# Tuning a nanobody against an ArpU family regulator

The target is an ArpU family transcriptional regulator from the Bacillus cereus group.

Target sequence: MERQLTLLPAIDDKKVQKDLLDEDERKIVERKFLTNERVKDSDVYHDLLLKKTYFYEKKQSAVKLIATALGII

Starting nanobody, numbered sequentially rather than by an antibody scheme: QVQLQESGGGLVQAGGSLRLSCAGSGRTDGIVLTAWFRQAPGKEREFVSSILKGGSFTVYRDSVKGRFTIARDNAANAVYLQMNSLKPEDTAVYYCAALLRSELRYYWGQGTQVTVSS

Co-folded model of the target and the binder:
């Protein structure tokens, strides 16, 4: 699932992001998946002031939504 | 809960057209996207097309690109699949499916049969 997301620069469109993802999901996707740099998950949820469990819930939701929207799952 | 009802299926000759409709009722405000799937006898269900609720993004299976068009009418709470240049390999039961954000799972319609004769 996450491997397929590294091939998805097409979701960089802000209209698509807002149509598909909530605010926290968008922030996670932008920081983790839409950058050229590798970023640790802990750096992301600390910077976004999110609790660890909430962060992973939102990351999982975002990945599933993107994969579903692309017809992969 | 959400309920989906497909319509518009039928028998058509190769090269013909059909328009499928998917009407949603119930708690539809949580729908993130709507998709069409199809399943031919003895085969696995396969993705055909999807559209986001806001209409900003559509996806098509490669084999239907240029022939099928998905569209949404939010006022009617309906999604349409315009199918042109139909081929016998398009013969299948077509299912409408809606993804609800709160449950992150598809709710399915009962399906509508599309039969394309050569």
């Amino acid at each position: 699932m996450e491997r397929q997301l590294t091939l998805l620069p097409a979701i960089d469109d802000k209209k698509v992001q807002k149509d598909l993802l909530d605010e926290d999901e968008r922030k996670i996707v932008e920081r983790k998946f839409l950058t050229n740099e590798r970023v640790k998950d802990s750096d992301v949820y600390h910077d976004l002031l999110l609790k660890k469990t909430y962060f992973y819930e939102k990351k999982q939701s975002a990945v599933k939504l993107i994969a579903t929207a692309l017809g992969i799952i | 809960q959400v309920q989906l009802q497909e319509s518009g299926g039928g028998l058509v000759q190769a090269g013909g057209s059909l328009r499928l409709s998917c009407a949603g009722s119930g708690r539809t405000d949580g729908i993130v996207l709507t998709a069409w799937f199809r399943q031919a006898p003895g085969k696995e269900r396969e993705f055909v097309s999807s559209i986001l609720k806001g209409g900003s993004f559509t996806v098509y299976r490669d084999s239907v690109k240029g022939r099928f068009t998905i569209a949404r009418d939010n006022a009617a709470n309906a999604v349409y699949l315009q199918m042109n240049s139909l081929k016998p390999e398009d013969t299948a039961v077509y299912y409408c499916a809606a993804l609800l954000r709160s449950e992150l799972r598809y709710y399915w319609g009962q399906g509508t049969q599309v039969t394309v004769s050569s």

All structures and binding effects described here are computed predictions, not measurements made at the bench.

## 1. G54P+Y106F

In comparison to the starting nanobody, the binder carrying G54P+Y106F shows a large predicted loss of affinity. Originally, Gly54 in CDR2 hydrogen-bonds through its backbone to target Asp19, and Tyr106 in CDR3 rests on target Thr68. The variant cannot be placed reliably on the target. Proline lacks a backbone NH and phenylalanine lacks tyrosine's hydroxyl, so either could be responsible. The starting design remains the running best.

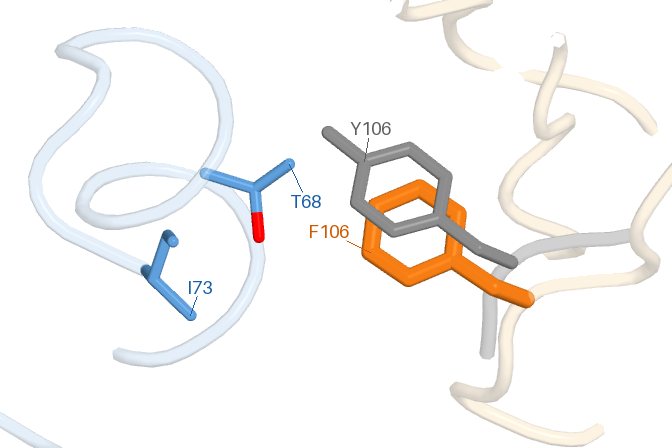
Y106F beside target Thr68 and Ile73, with the old side chain in gray, the new one in orange and target residues in blue. Each close-up shows one of several predicted models, with close polar atoms joined by dashes; the text counts only contacts that most of the models share.

## 2. L52T

The L52T variant's predicted grip on the target is tighter than before. Leu52 in CDR2 lies against target Asp19 and Leu20. Threonine keeps both contacts and adds a hydrogen bond to Asp19, suggesting that a hydroxyl paired with a methyl suits this partly charged, partly greasy spot. Binder Gly54 and Gly55 lose their backbone bonds to Asp19, while binder Phe47 and Phe57 reach target Leu70 and Asp13, respectively. L52T is carried forward.

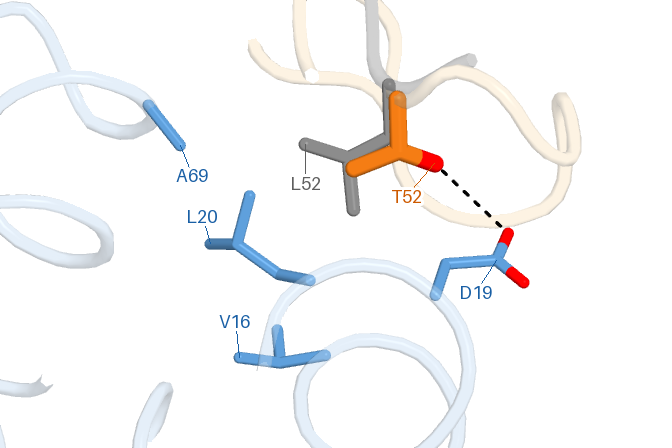
L52T among target Val16, Asp19, Leu20 and Ala69.

## 3. R101S

Consider R101S, which is predicted to worsen binding sharply. Arg101 in CDR3 forms salt bridges with target Asp22 and Glu25 and a hydrogen bond to the backbone of target Leu20. With serine, no dependable binding arrangement emerges. Serine has neither the reach nor the charge to serve this acidic patch, so the arginine is probably an anchor. It stays.

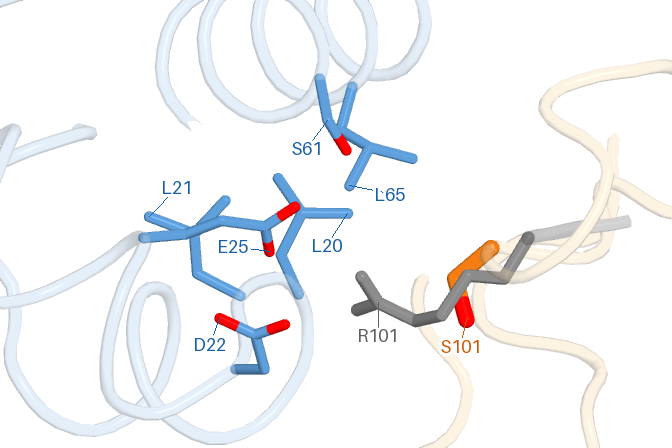
R101S with target Leu20, Asp22, Glu25 and their neighbors.

## 4. Y106H

Compared with the running best, the binder carrying Y106H shows a loss of predicted affinity. Binder Tyr106 sits against target Thr68, which histidine only grazes. The smaller, more polar ring likely covers this part of the helix less well, and tyrosine is retained.

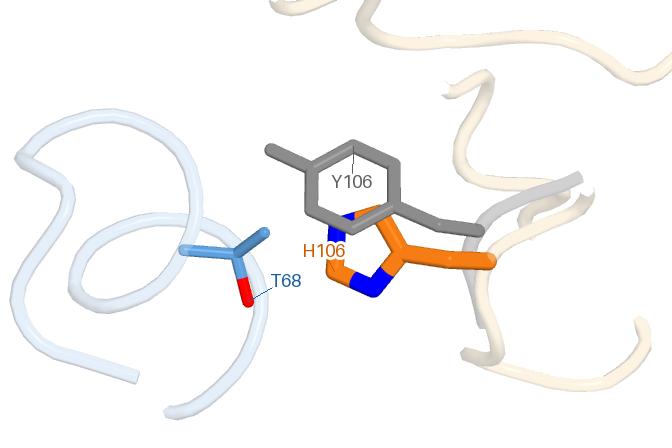
Y106H next to target Thr68.

## 5. F57Y+V59L

The F57Y+V59L variant's modelled grip is far looser than before. In the running best, CDR2 Phe57 touches target Asp13, Lys15, Val16 and Leu70, and binder Val59 also meets Leu70. The variant has no trustworthy placement. Both mutations add bulk, so crowding is plausible, but their effects cannot be separated. Neither is kept.

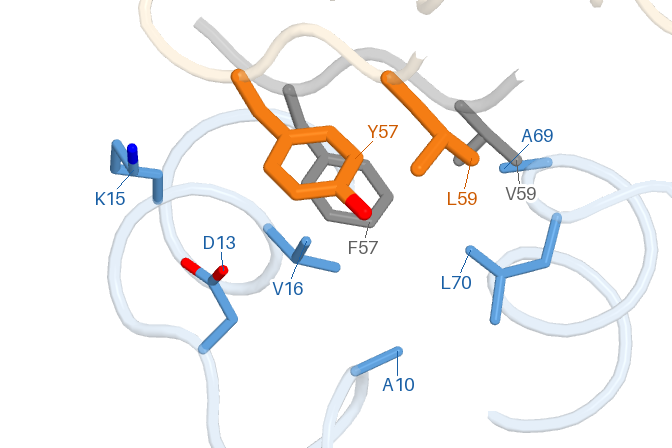
F57Y+V59L near target Asp13, Lys15, Val16 and Leu70.

## 6. S56H+F57L

Consider S56H+F57L, which is expected to improve binding. Binder Ser56 touches target Lys15 and hydrogen-bonds to target Asp19 through both backbone and side chain. Histidine preserves all of this while also lying against Val16 and Asp19. Binder Leu57 keeps only Val16 of the phenylalanine's partners, and binder Gly55 regains its backbone bond to Asp19.

The added ring at 56 may offset the one removed at 57, although neither mutation can be credited alone. The pair joins L52T in the running best.

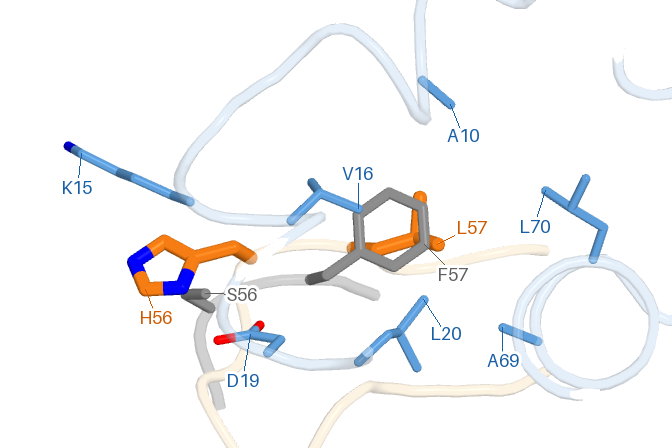
S56H+F57L with target residues including Lys15, Val16, Asp19 and Leu70.

## 7. L33V+L100D

In comparison to the running best, the binder carrying L33V+L100D shows essentially no change in computed affinity. Shortening CDR1 Leu33 to valine keeps target Ala69 but gives up Thr68. Binder position 100 makes no lasting contact as either leucine or aspartate. Gains elsewhere may compensate: binder Gly54 bonds to target Asp19, and binder Leu99 and Arg101 reach target Leu65. The design is not adopted.

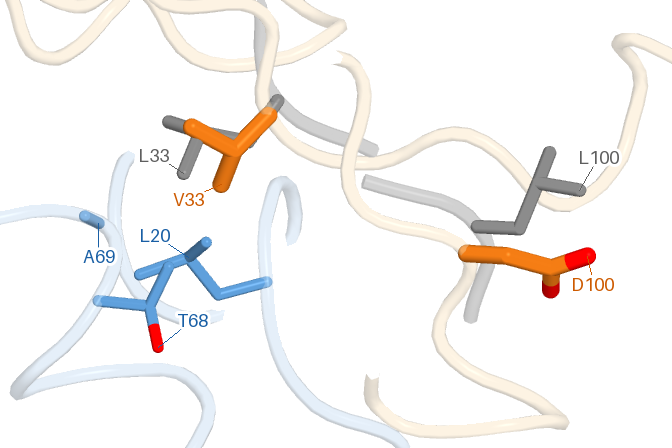
L33V+L100D with target Leu20, Thr68 and Ala69.

## 8. G55Y+L99V

The G55Y+L99V variant's grip is predicted to be much looser. Binder Gly55 makes a backbone hydrogen bond to target Asp19, whereas tyrosine hardly meets that residue. In CDR3, Leu99 rests on target Thr68, but valine only brushes Leu65 and Thr68. The CDR2 turn may need glycine's flexibility, valine may be too short, or both. The running best stands.

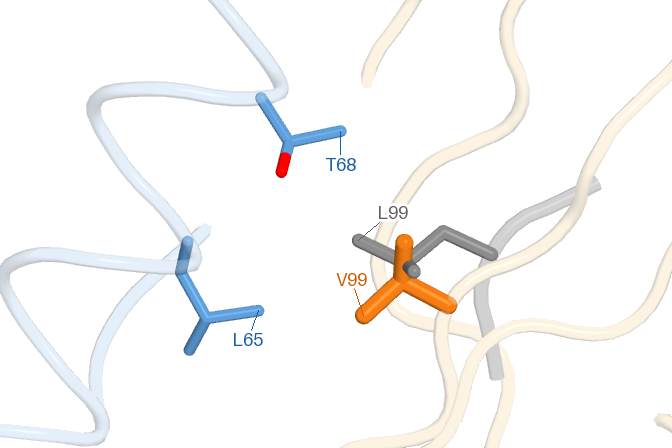
L99V facing target Leu65 and Thr68.

## 9. S50T+L99E

Consider S50T+L99E, which worsens predicted binding. Binder Thr50 keeps serine's hydrogen bond to the backbone of target Ala69 and adds packing there. Binder Glu99 still touches target Thr68 and gains a hydrogen bond to it, while binder Arg101 no longer sits near the like charge of target Lys58.

These seemingly helpful changes do not explain the result. One possibility is the cost of stripping water from glutamate's charge. Both mutations are dropped.

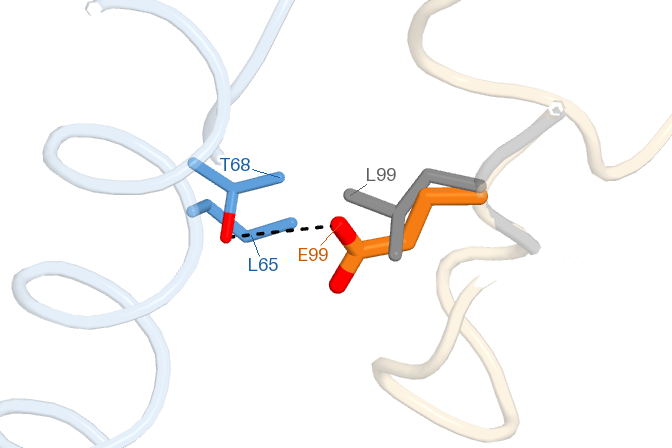
L99E beside target Leu65 and Thr68.

## 10. L99F+L100D

Against the running best, the binder carrying L99F+L100D shows a predicted gain in affinity. Where binder Leu99 touches only target Thr68, phenylalanine spreads across Lys64, Leu65 and Thr68. Binder Arg101 also reaches Leu65, while binder Asp100, like the leucine before it, has no steady partner.

A broad ring covering a turn of helix is a plausible explanation, though this design does not isolate it. Both mutations are carried forward.

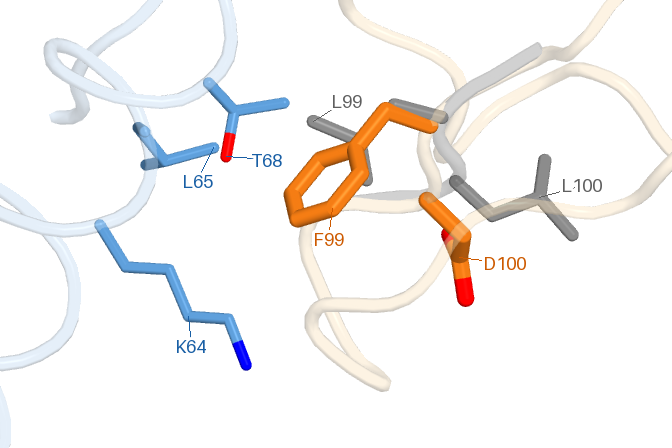
L99F+L100D with target Lys64, Leu65 and Thr68.

## 11. L104G

The L104G variant's computed grip is about as tight as before. Leu104 in CDR3 lies against target Ser61, Lys64 and Leu65, and its backbone hydrogen-bonds to Lys64. Glycine loses the packing but keeps the bond. This suggests that a side chain can touch the target extensively yet contribute little overall. With no gain from the swap, Leu104 stays.

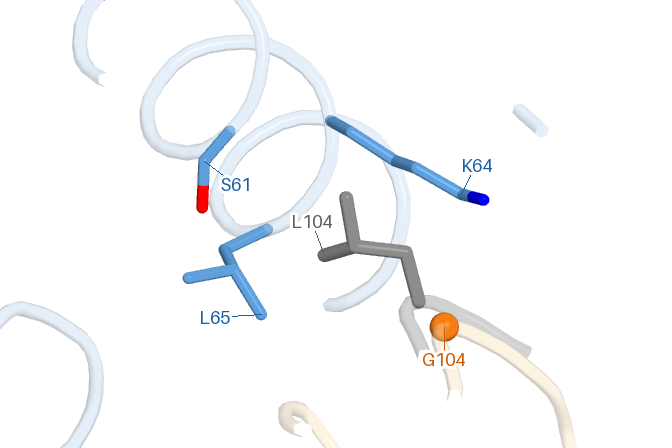
L104G opposite target Ser61, Lys64 and Leu65.

## 12. T52R+Y106M

Consider T52R+Y106M, which is expected to weaken binding greatly. It replaces binder Thr52, which engages target Asp19 and Leu20, and binder Tyr106, which covers target Thr68. No reliable complex results. Arginine might seem a natural partner for Asp19, but it may be too long for threonine's niche, and losing the aromatic ring could also matter. Neither mutation is kept.

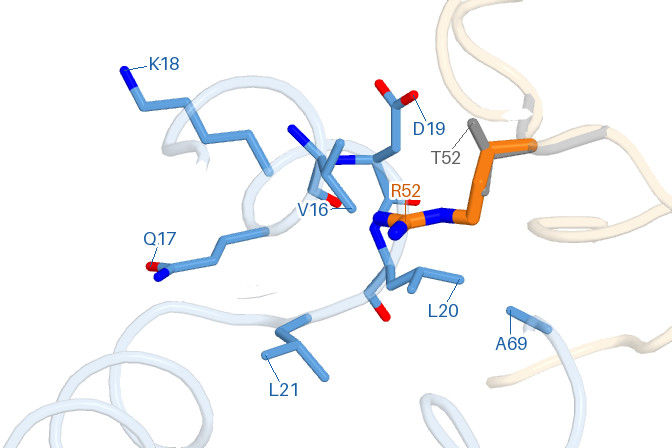
T52R laid onto the earlier design's pose, near target Val16, Asp19, Leu20 and Ala69.

## 13. F99I

In comparison to the running best, the binder carrying F99I shows a large loss of modelled affinity. Isoleucine retains target Thr68 but loses Lys64 and Leu65. Binder Leu104 also loses its backbone bond to Lys64, and binder Arg101 leaves Leu65. New contacts, including a hydrogen bond from binder Tyr106 to Thr68, do not make up for this. The single mutation supports the idea that the ring both covers the helix and steadies CDR3. Phe99 stays.

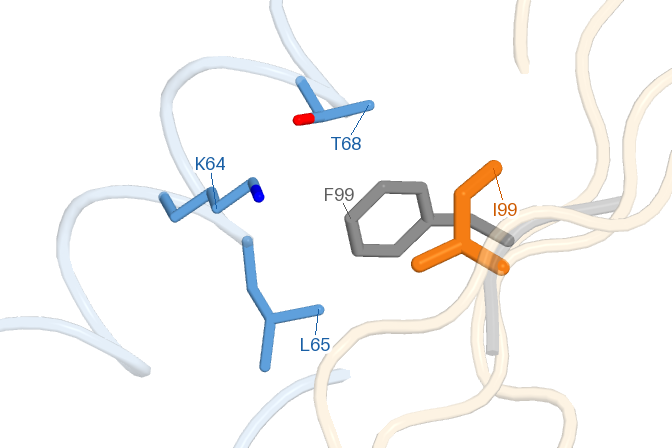
F99I against target Lys64, Leu65 and Thr68.

## 14. T52N

The T52N variant's predicted grip is far looser than before. Binder Thr52 hydrogen-bonds to target Asp19 and nestles against Asp19 and Leu20, whereas the asparagine variant finds no convincing placement. Asparagine can also form hydrogen bonds, but it lacks the nonpolar surface shared by threonine and the original leucine. Polarity alone therefore seems insufficient, and threonine is retained.

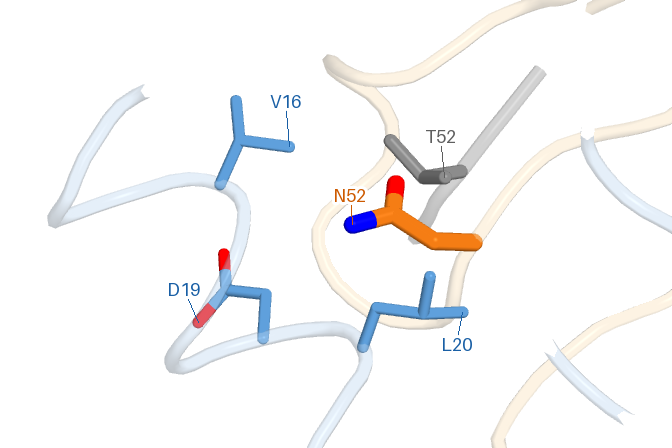
T52N among target Val16, Asp19 and Leu20.

## 15. G54V+Y106F

Consider G54V+Y106F, which severely worsens computed binding. In the running best, binder Gly54 only skims target Asp19 and binder Tyr106 leans on target Thr68. The variant's placement is too uncertain to read contacts from. Valine may strain a turn that glycine accommodates, but as in design 1, the missing tyrosine hydroxyl could equally be the cause. Both mutations are discarded.

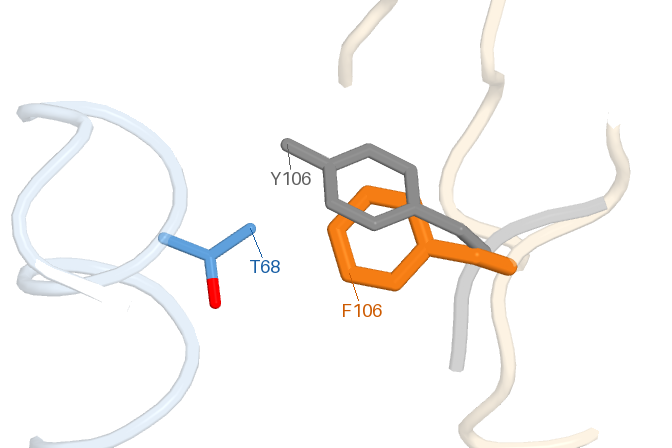
Y106F laid onto the earlier design's pose, beside target Thr68.

## 16. S50E+L104I

Relative to the running best, the binder carrying S50E+L104I shows a steep predicted loss of affinity. Binder Glu50 touches target Ala69 but lacks serine's hydrogen bond to its backbone. Binder Ile104 keeps only packing against target Lys64, without the backbone bond that even glycine preserves. Binder Leu33, Phe47 and Val59 also lose target Thr68, Gly71 and Leu70, respectively. The disturbance appears widespread, and either mutation could start it. The running best is unchanged.

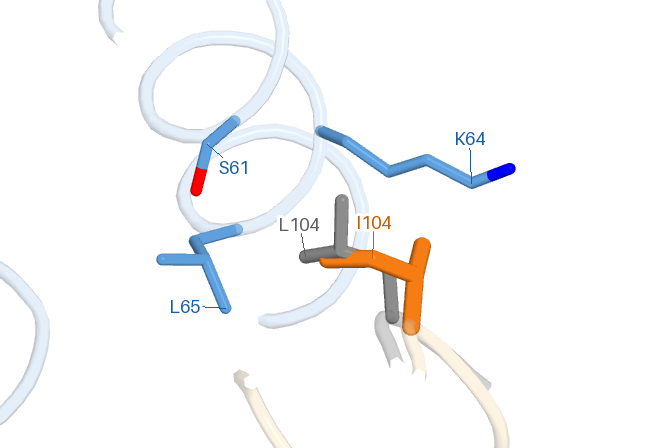
L104I with target Ser61, Lys64 and Leu65.

## 17. G54S+F99L

The G54S+F99L variant's grip is expected to be much looser than before. Binder Ser54 gains backbone and side-chain hydrogen bonds to target Asp19, which glycine scarcely contacts. Returning binder position 99 to leucine keeps target Thr68 but gives up Lys64 and Leu65. That loss echoes design 13, although serine may carry its own cost in the turn. Neither mutation is adopted.

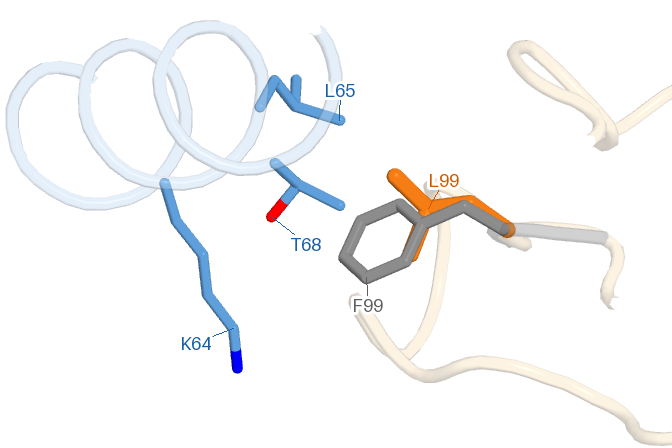
F99L facing target Lys64, Leu65 and Thr68.

## 18. T52E+F99R

Consider T52E+F99R, which is predicted to worsen binding drastically. No credible complex emerges, so any explanation rests on the old contacts. Binder Thr52 bonds to target Asp19, and binder Phe99 covers target Lys64, Leu65 and Thr68. Glutamate would put a negative charge beside Asp19 and arginine a positive one beside Lys64, making repulsion possible at both sites. Both are left out.

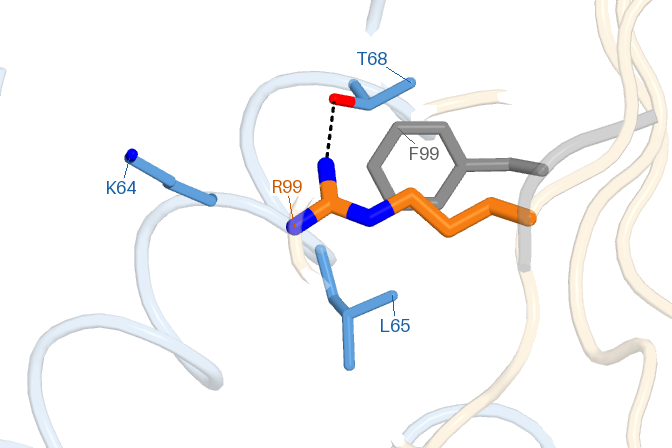
F99R near target Lys64, Leu65 and Thr68.

## The resulting nanobody

The overall best is design 10, carrying L52T+S56H+F57L+L99F+L100D. It is predicted to bind far better than the starting nanobody, and its interface is modelled with confidence.

Final sequence: QVQLQESGGGLVQAGGSLRLSCAGSGRTDGIVLTAWFRQAPGKEREFVSSITKGGHLTVYRDSVKGRFTIARDNAANAVYLQMNSLKPEDTAVYYCAAFDRSELRYYWGQGTQVTVSS

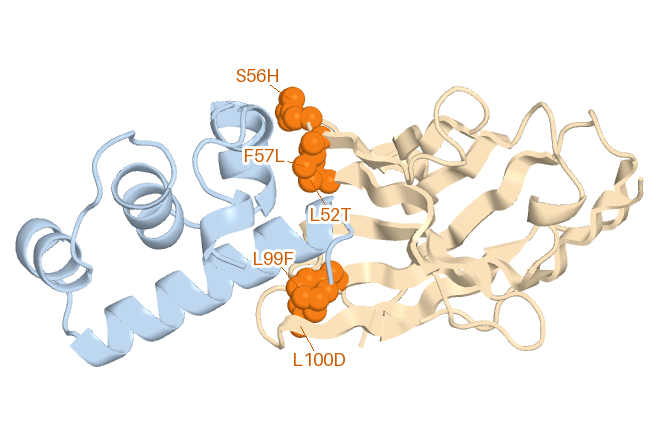
The whole final complex, with the target in pale blue, the binder in pale orange and side chains that differ from the start as orange spheres.

## What this target wants from a binder

The predictions favor a CDR2 that combines hydrogen bonds to target Asp19 with packing around it. At binder position 52, small, partly nonpolar threonine fares better than leucine and far better than asparagine. Binder His56 and Leu57 are favored as a pair, together covering target Lys15, Val16 and Asp19. Binder Ser50 supplies a small hydroxyl for the backbone of target Ala69, while hydrophobic binder Leu33, Phe47 and Val59 line the target from Thr68 to Gly71.

In CDR3, the predictions favor a long, positive Arg101 for target Asp22 and Glu25, an aromatic Phe99 across target Lys64, Leu65 and Thr68, and tyrosine over histidine at 106. Binder position 104 can spare its side chain, at least when its backbone bond to Lys64 survives, and position 100 makes no steady contact.

The clearest changes to avoid are R101S, F99I and T52N, each very costly to predicted binding on its own. Evidence from paired mutations is less certain, but it argues against replacing binder Gly54 or Gly55, enlarging 57 and 59 together, or placing charges at 50, 52 or 99. Extra hydrogen bonds do not guarantee a gain: the favored designs pair them with close packing against the target's helices.